# Mutations in a nanobody designed against a RelE/ParE family toxin

The target was a RelE/ParE family toxin from a type II toxin-antitoxin system, possibly a single domain of it. The site comprised a helical surface mixing leucines with charged residues, an adjoining loop and an N-terminal strand.

Target sequence: MTYQVRYEREAQKALKKMDKFQAKVILNWIEKKLVGTDDPRRYGKGLTANKSGYWRYRVGAYRIIADISEQEVTILILSIGHRSEVYK

Starting nanobody (VHH) sequence: QVQLQESGGGLEQAGDSLRLSCAASGLTDIFVGDGWFRQAPGKEREFVAYITQFAGRTYYTNSVKGRFTISRDNAKNTVYLQMNSLKPEDTAVYYCARAFFVNDIDSPEEYDYWGQGTQVTVSS

Co-folded model of the target and the binder:
């Protein structure tokens, strides 16, 4: 069972707006660590108490918020932001 | 702006092989992958193959699995489609495409840049 990655519009907009070098670092990390993984929770940590709650990954100073669906075998990237902006 | 240019099309006989190239030029922006699509006369553009930018994962439509291979040469900023065991049903104009982001790799509307196309004709 291998997970696919999908991007919500907000995450796409964030990547298009950020520095291109930093966006490539984040995309490379997602592609190498998340796309095709059999363990989407190997990295990061849970943000909520519910079983299908959001998951957070860290790539340098950036945070990736994701919704992991075992039913769809999908990691949905909800938002990506600098740690100082994610908590605003 | 990214510009894509296909080359390598031609007239082949069934069972032959052909390699298509898609050279990318222009301003470098982020992208997640490149795909090949094809369009036969009177038909909609259909998905053929896709390759991701970083890990090089490949995906194919069922009718070409085992016969076609997509690959990338990063030094030349070029994507290839090696087409082996050609069939008359493979006759089409082949387009390469590049996506900033794509969730459904077989959906042409999710791709941001397109080449002009190269004709592949396979006779029996």
């Amino acid at each position: 069972m291998t997970y696919q990655v999908r991007y919500e519009r907000e995450a796409q907009k964030a990547l298009k707006k950020m520095d291109k070098f930093q966006a490539k670092v984040i995309l490379n990390w997602i592609e190498k660590k998340l796309v095709g993984t059999d363990d989407p929770r190997r990295y990061g940590k849970g943000l909520t108490a519910n079983k299908s709650g959001y998951w957070r990954y860290r790539v340098g100073a950036y945070r990736i918020i994701a919704d992991i669906s075992e039913q769809e075998v999908t990691i949905l990237i909800l938002s990506i932001g600098h740690r100082s902006e994610v908590y605003k | 702006q990214v510009q894509l240019q296909e080359s390598g099309g031609g007239l082949e006989q069934a069972g032959d092989s052909l390699r298509l190239s898609c050279a990318a030029s222009g301003l470098t922006d982020i992208f997640v992958g490149d795909g090949w699509f094809r369009q036969a006369p009177g038909k909609e553009r259909e998905f053929v193959a896709y390759i991701t930018q970083f890990a090089g994962r490949t995906y194919y439509t069922n009718s070409v699995k085992g016969r076609f291979t997509i690959s990338r040469d990063n030094a030349k900023n070029t994507v290839y489609l090696q087409m082996n065991s050609l069939k008359p049903e493979d006759t089409a104009v082949y387009y390469c495409a590049r996506a900033f982001f794509v969730n459904d790799i077989d959906s042409p509307e999710e791709y941001d840049y397109w080449g002009q196309g190269t004709q592949v004709t396979v006779s029996s």

All structures and effects on binding came from computational prediction and were not measured. Residues were numbered sequentially along each chain, without an antibody numbering scheme.

In the starting model, CDR1 lay against target Leu15, Ala23, Lys24 and Leu27, and CDR2 gathered around target Glu31. CDR3 reached from the helical surface to target Arg6 and Tyr7 on the strand. Each mutant was made from and compared with the baseline, the best design at that point.

## 1. F54V+N103E

The sequence containing F54V+N103E was predicted to bind the target far more loosely. Binder Phe54 had covered target Lys24, Leu27, Asn28 and Glu31, while binder Asn103 had hydrogen-bonded to target Arg6 and Tyr7. The mutant could not be placed reliably. Losing the aromatic surface or disturbing the strand contacts may have been responsible.

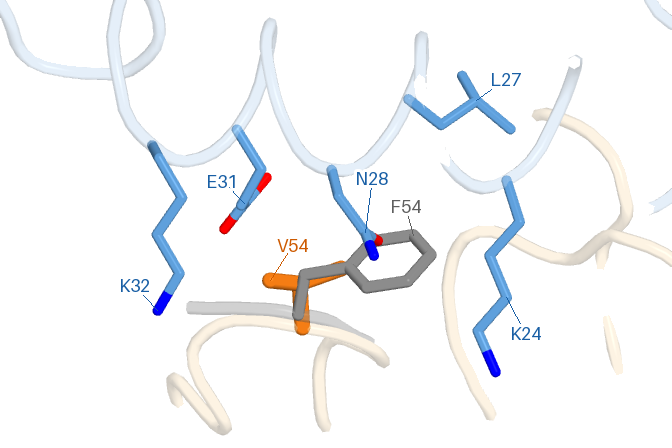
F54V beside target Lys24, Leu27, Asn28 and Glu31, with the old side chain gray, the new one orange and target residues blue. Only one of the repeated predictions is pictured each time, with dashes for its possible hydrogen bonds; the text goes by what most predictions agree on, which may be fewer bonds.

## 2. F101W

According to the prediction, the F101W mutant bound far worse than the baseline. Phe101 in CDR3 had nestled among target Gln12, Leu15, Lys16 and Leu27. No dependable arrangement emerged with tryptophan, suggesting that its larger ring did not fit there.

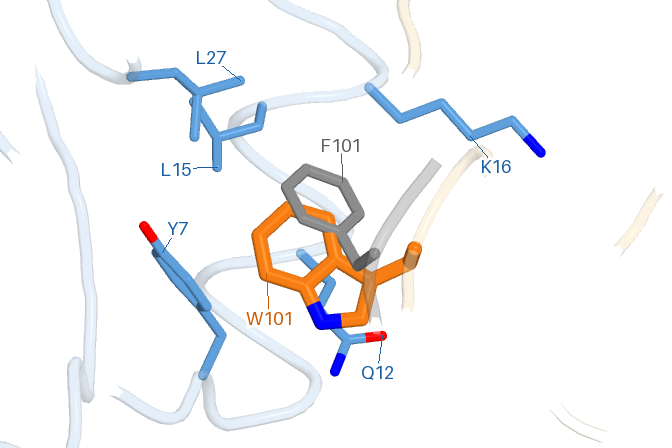
F101W with target Tyr7, Gln12, Leu15, Lys16 and Leu27.

## 3. T52H

With T52H, the modelled interaction was strongly disfavoured. Thr52 in CDR2 had rested against target Glu31 and hydrogen-bonded to it, whereas the mutant's position on the target was uncertain. A bulky imidazole probably could not substitute for the compact hydroxyl group.

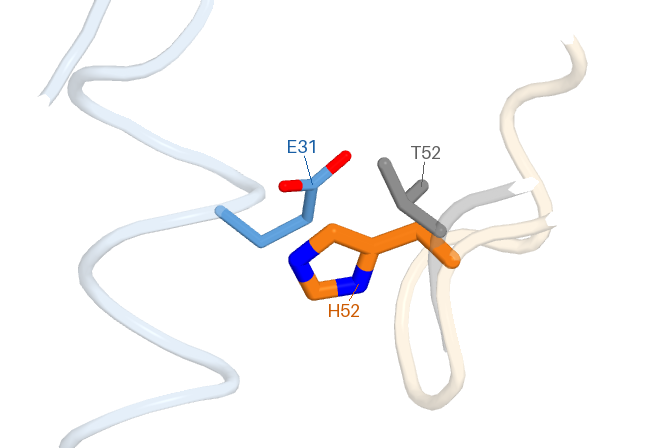
T52H next to target Glu31.

## 4. T28Q

Swapped into the baseline, T28Q did not appreciably alter predicted binding and was not kept. Thr28 in CDR1 had only grazed target Lys24. Gln28 formed a backbone hydrogen bond with target Lys20, but this brought no evident benefit.

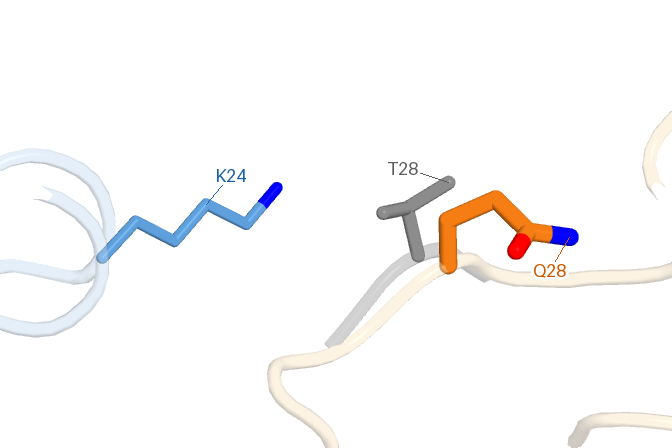
T28Q near target Lys24.

## 5. A55V+R57I

When A55V+R57I was modelled, it appeared to enhance binding, and both CDR2 mutations entered the baseline. Val55 retained alanine's backbone hydrogen bond to target Glu31 and its packing against target Glu31 and Lys32. Ile57 gave up arginine's hydrogen bond to the backbone of target Val35 but still leaned on that residue, and binder Gly56 gained a backbone hydrogen bond to target Glu31. The branched nonpolar side chains may have seated the loop better, although neither was tested alone.

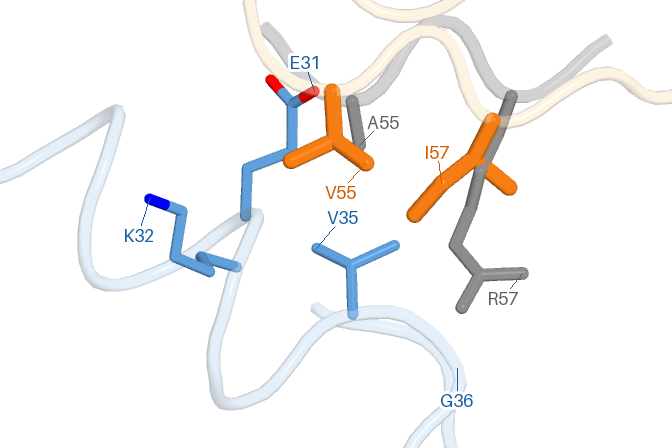
A55V+R57I with target Glu31, Lys32, Val35 and Gly36.

## 6. Q53K+N103I

The sequence containing Q53K+N103I was computed to bind much more weakly. Binder Gln53 had made only marginal contact with target Glu31, while binder Asn103 had hydrogen-bonded to the target strand. The mutant yielded no trustworthy complex. Isoleucine lacks an amide to bond with the backbone of target Tyr7, a plausible cause, though the lysine may also have contributed.

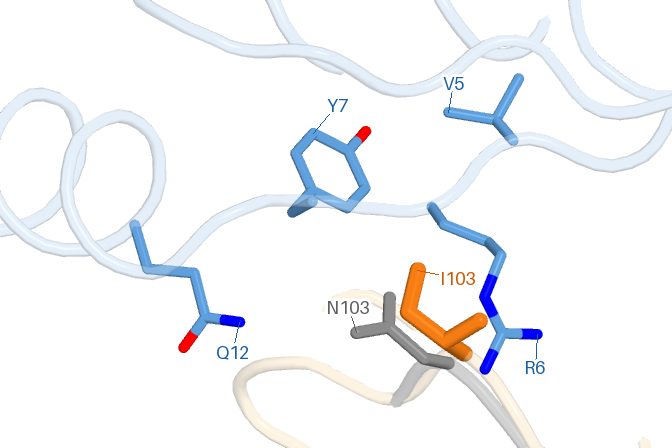
N103I laid onto the earlier design's pose, with target Val5, Arg6, Tyr7 and Gln12.

## 7. Q53L

The prediction had the Q53L mutant binding worse than the baseline. Leucine, like glutamine, merely brushed target Glu31, while binder Phe101 exchanged a contact with target Tyr7 for one with target Leu27. The local contacts did not explain the decline.

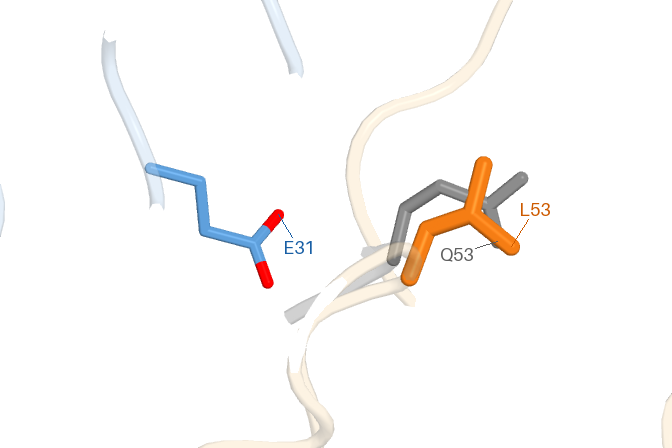
Q53L beside target Glu31.

## 8. Q53L+V55L

Under Q53L+V55L, interaction with the target was predicted to be heavily disfavoured. Both CDR2 positions kept their contacts, but others disappeared: the bond from binder Gly56 to target Glu31, and the packing of binder Ile57 and Phe101 against target Val35 and Tyr7, respectively. Because Q53L alone had cost less, the longer side chain at position 55 probably added to the damage by displacing its neighbours.

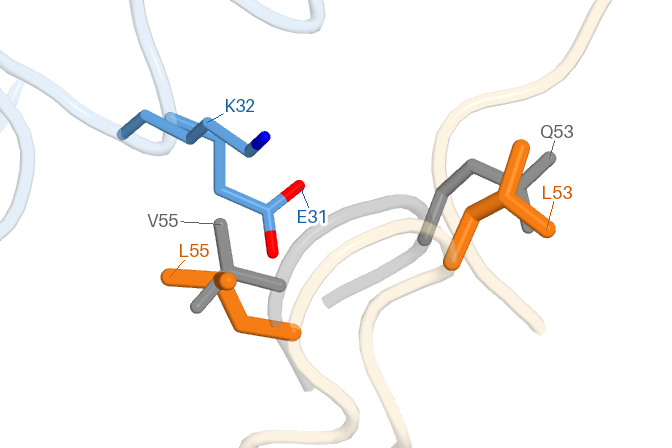
Q53L+V55L with target Glu31 and Lys32.

## 9. I30V+N103S

Introduced into the baseline, I30V+N103S severely impaired computed binding. Ile30 in CDR1 had touched target Leu15, Lys16, Ala23, Lys24 and Leu27, of which valine reached only Leu27. Ser103 in CDR3 stayed against target Arg6 but lost both of asparagine's hydrogen bonds, and the salt bridge from binder Asp104 to target Arg6 also broke. Shorter side chains thus seemed to loosen two regions at once, in unknown proportions.

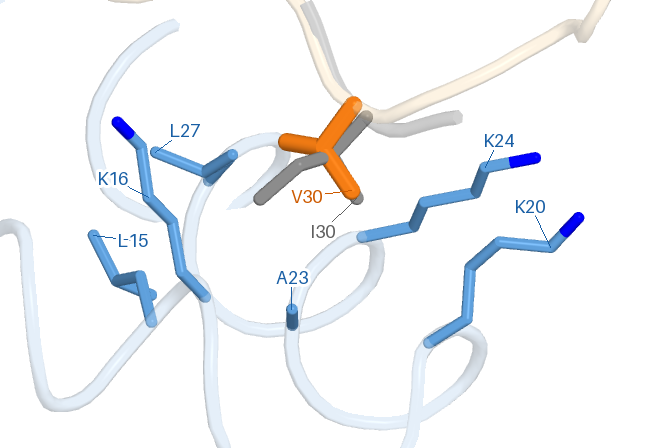
I30V among target Leu15, Lys16, Ala23, Lys24 and Leu27.

## 10. F54Y+F100L

In the model, F54Y+F100L appeared to leave binding essentially unaffected, and the baseline was retained. Binder Tyr54 reproduced phenylalanine's contacts with target Lys24, Leu27, Asn28 and Glu31, suggesting room for an added hydroxyl. Phe100 in CDR3 had scarcely reached target Lys16, and leucine found no consistent partner.

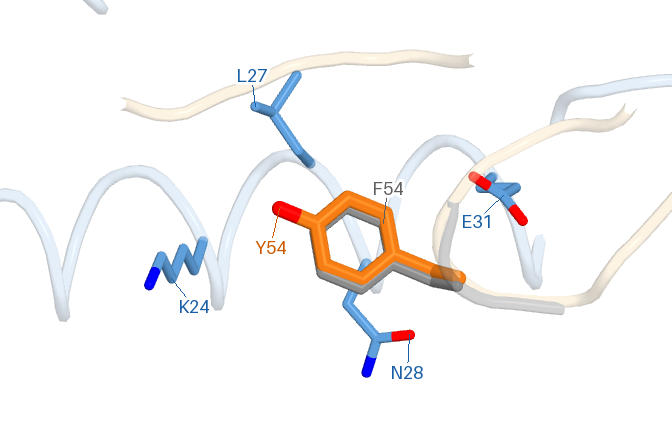
F54Y with target Lys24, Leu27, Asn28 and Glu31.

## 11. T28W+F54K

The sequence carrying T28W+F54K was expected to bind far more loosely. Binder Thr28 had lain at the margin near target Lys20, whereas binder Phe54 had packed across the helical surface. No reliable binding mode was found. Replacing that ring with a positive charge near target Lys24 and Leu27 was a likely liability, although the bulky tryptophan could not be excluded.

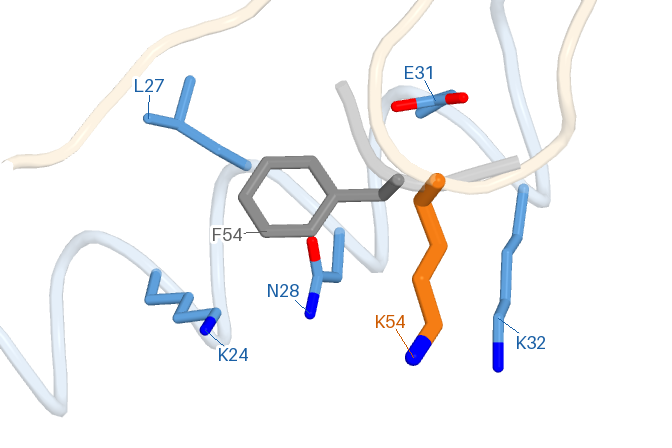
F54K with target Lys24, Leu27, Asn28, Glu31 and Lys32.

## 12. D29S+I57F

According to the prediction, D29S+I57F bound about as well as the baseline, and it was not adopted. Binder Asp29 had formed a salt bridge with target Lys16, while serine only skimmed target Lys20. Binder Phe57 kept isoleucine's contact with target Val35 and added target Glu31, but binder Ile30 parted from target Lys24. These changes may have cancelled, or each may have mattered little.

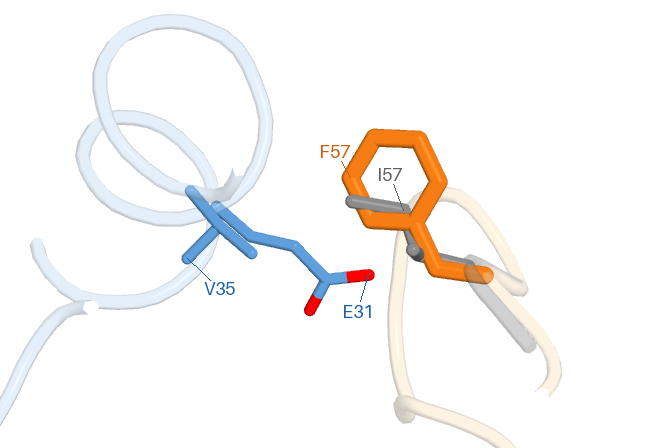
I57F beside target Glu31 and Val35.

## 13. F100E+D104F

With F100E+D104F, the predicted interaction was favoured, and this CDR3 mutant became the baseline. Glu100 turned a glancing contact with target Lys16 into a salt bridge. Phe104 replaced aspartate's salt bridge to target Arg6 with packing, as aromatic rings often do against arginine. Binder Gln53 also gained a backbone hydrogen bond to target Glu31, while binder Ile30 lost contact with target Lys24. The gain could not be assigned to either mutation alone.

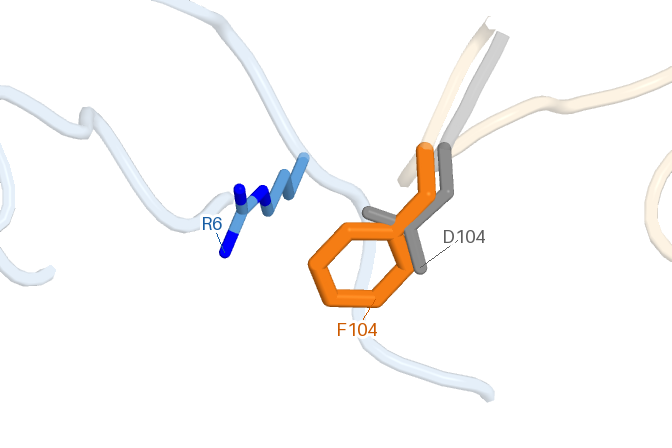
D104F next to target Arg6.

## 14. T52Q+N103L

Placed in the baseline, T52Q+N103L sharply reduced predicted binding. Binder Thr52 had hydrogen-bonded to target Glu31, and binder Asn103 to target Arg6 and Tyr7. The mutant could not be positioned with confidence. Glutamine may have been too long for the first site, and leucine offered no polar side chain for the second.

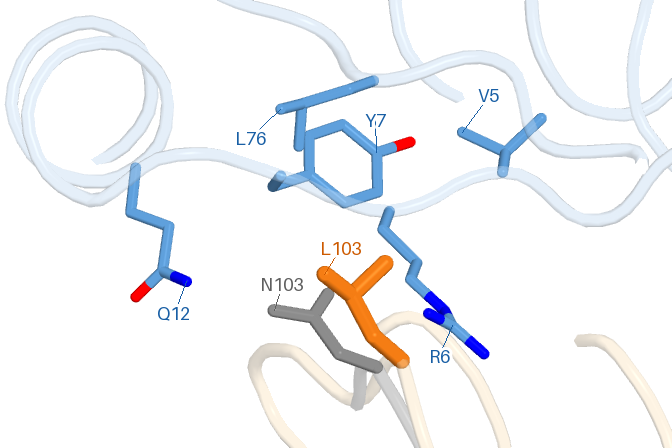
N103L laid onto the earlier design's pose, with target Val5, Arg6, Tyr7, Gln12 and Leu76.

## 15. T52S+F101L

Modelling of T52S+F101L indicated impaired binding. Binder Ser52 preserved the hydrogen bond to target Glu31 but lacked threonine's packing. Binder Leu101 kept target Gln12 and Leu15 and reached Leu27, but lost the ring's contacts with target Tyr7 and Lys16. CDR1 contacts also shifted, and binder Gln53 lost its bond to target Glu31. Either smaller side chain may have filled its site less well.

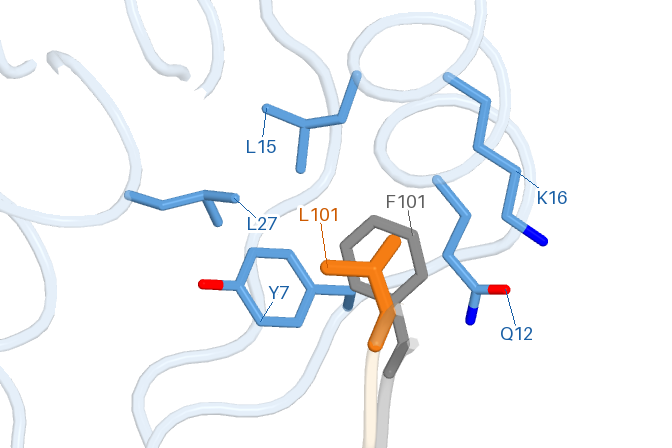
F101L with target Tyr7, Gln12, Leu15, Lys16 and Leu27.

## 16. V102G

The sequence containing V102G was predicted to bind more tightly and was carried forward. Val102 in CDR3 had hardly met target Val5, and glycine made no persistent contact. Binder Val32 gained packing against target Leu27, while binder Asp29, Ile30 and Gln53 lost interactions with target Lys20, Lys16 and Glu31, respectively. These contacts did not account for the improvement, though glycine may have eased the backbone between binder Phe101 and Asn103.

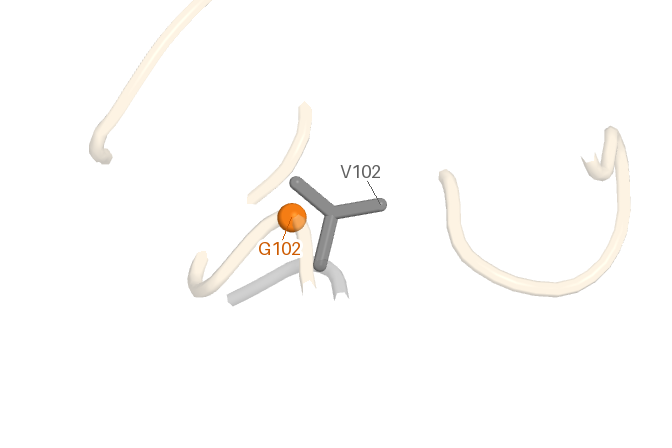
V102G, with no target residue close enough to be drawn.

## Final design and target preferences

The best design carried A55V+R57I+F100E+V102G+D104F. Its interface was modelled with confidence, and its predicted binding was far better than that of the starting nanobody.

Final sequence: QVQLQESGGGLEQAGDSLRLSCAASGLTDIFVGDGWFRQAPGKEREFVAYITQFVGITYYTNSVKGRFTISRDNAKNTVYLQMNSLKPEDTAVYYCARAEFGNFIDSPEEYDYWGQGTQVTVSS

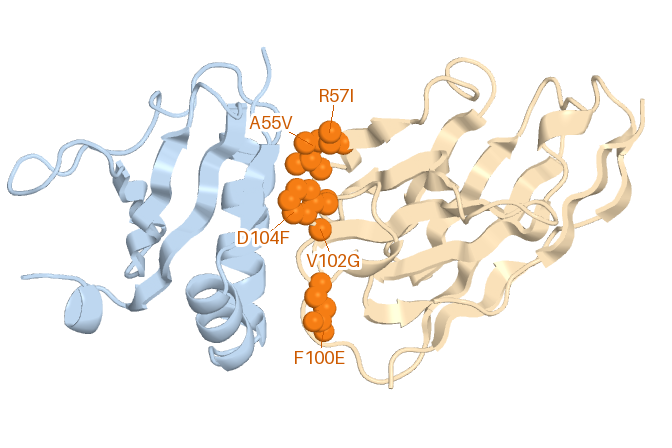
The whole final complex, with the target pale blue, the binder pale orange and side chains that differ from the start as orange spheres.

On the helical surface, the predictions favoured closely fitted hydrophobic binder residues: Ile30 and Val32 against target Leu27, phenylalanine or tyrosine at position 54, and Phe101 against target Leu15. Around target Glu31 and Val35, they favoured the hydroxyl of binder Thr52, backbone hydrogen bonds from positions 54 to 56, and the pair Val55 and Ile57. In CDR3, they preferred Asn103 on the target strand, glycine at 102, and Glu100 together with Phe104, facing target Lys16 and Arg6.

The predictions argued against bulkier residues at binder positions 52 and 101 and against leucine at 53. Mutants that shortened Ile30, lengthened Val55, removed the ring at 54 or 101, or replaced Asn103 also fared poorly, although each carried a second mutation. Changes at the peripheral binder positions 28 and 29 showed no predicted benefit.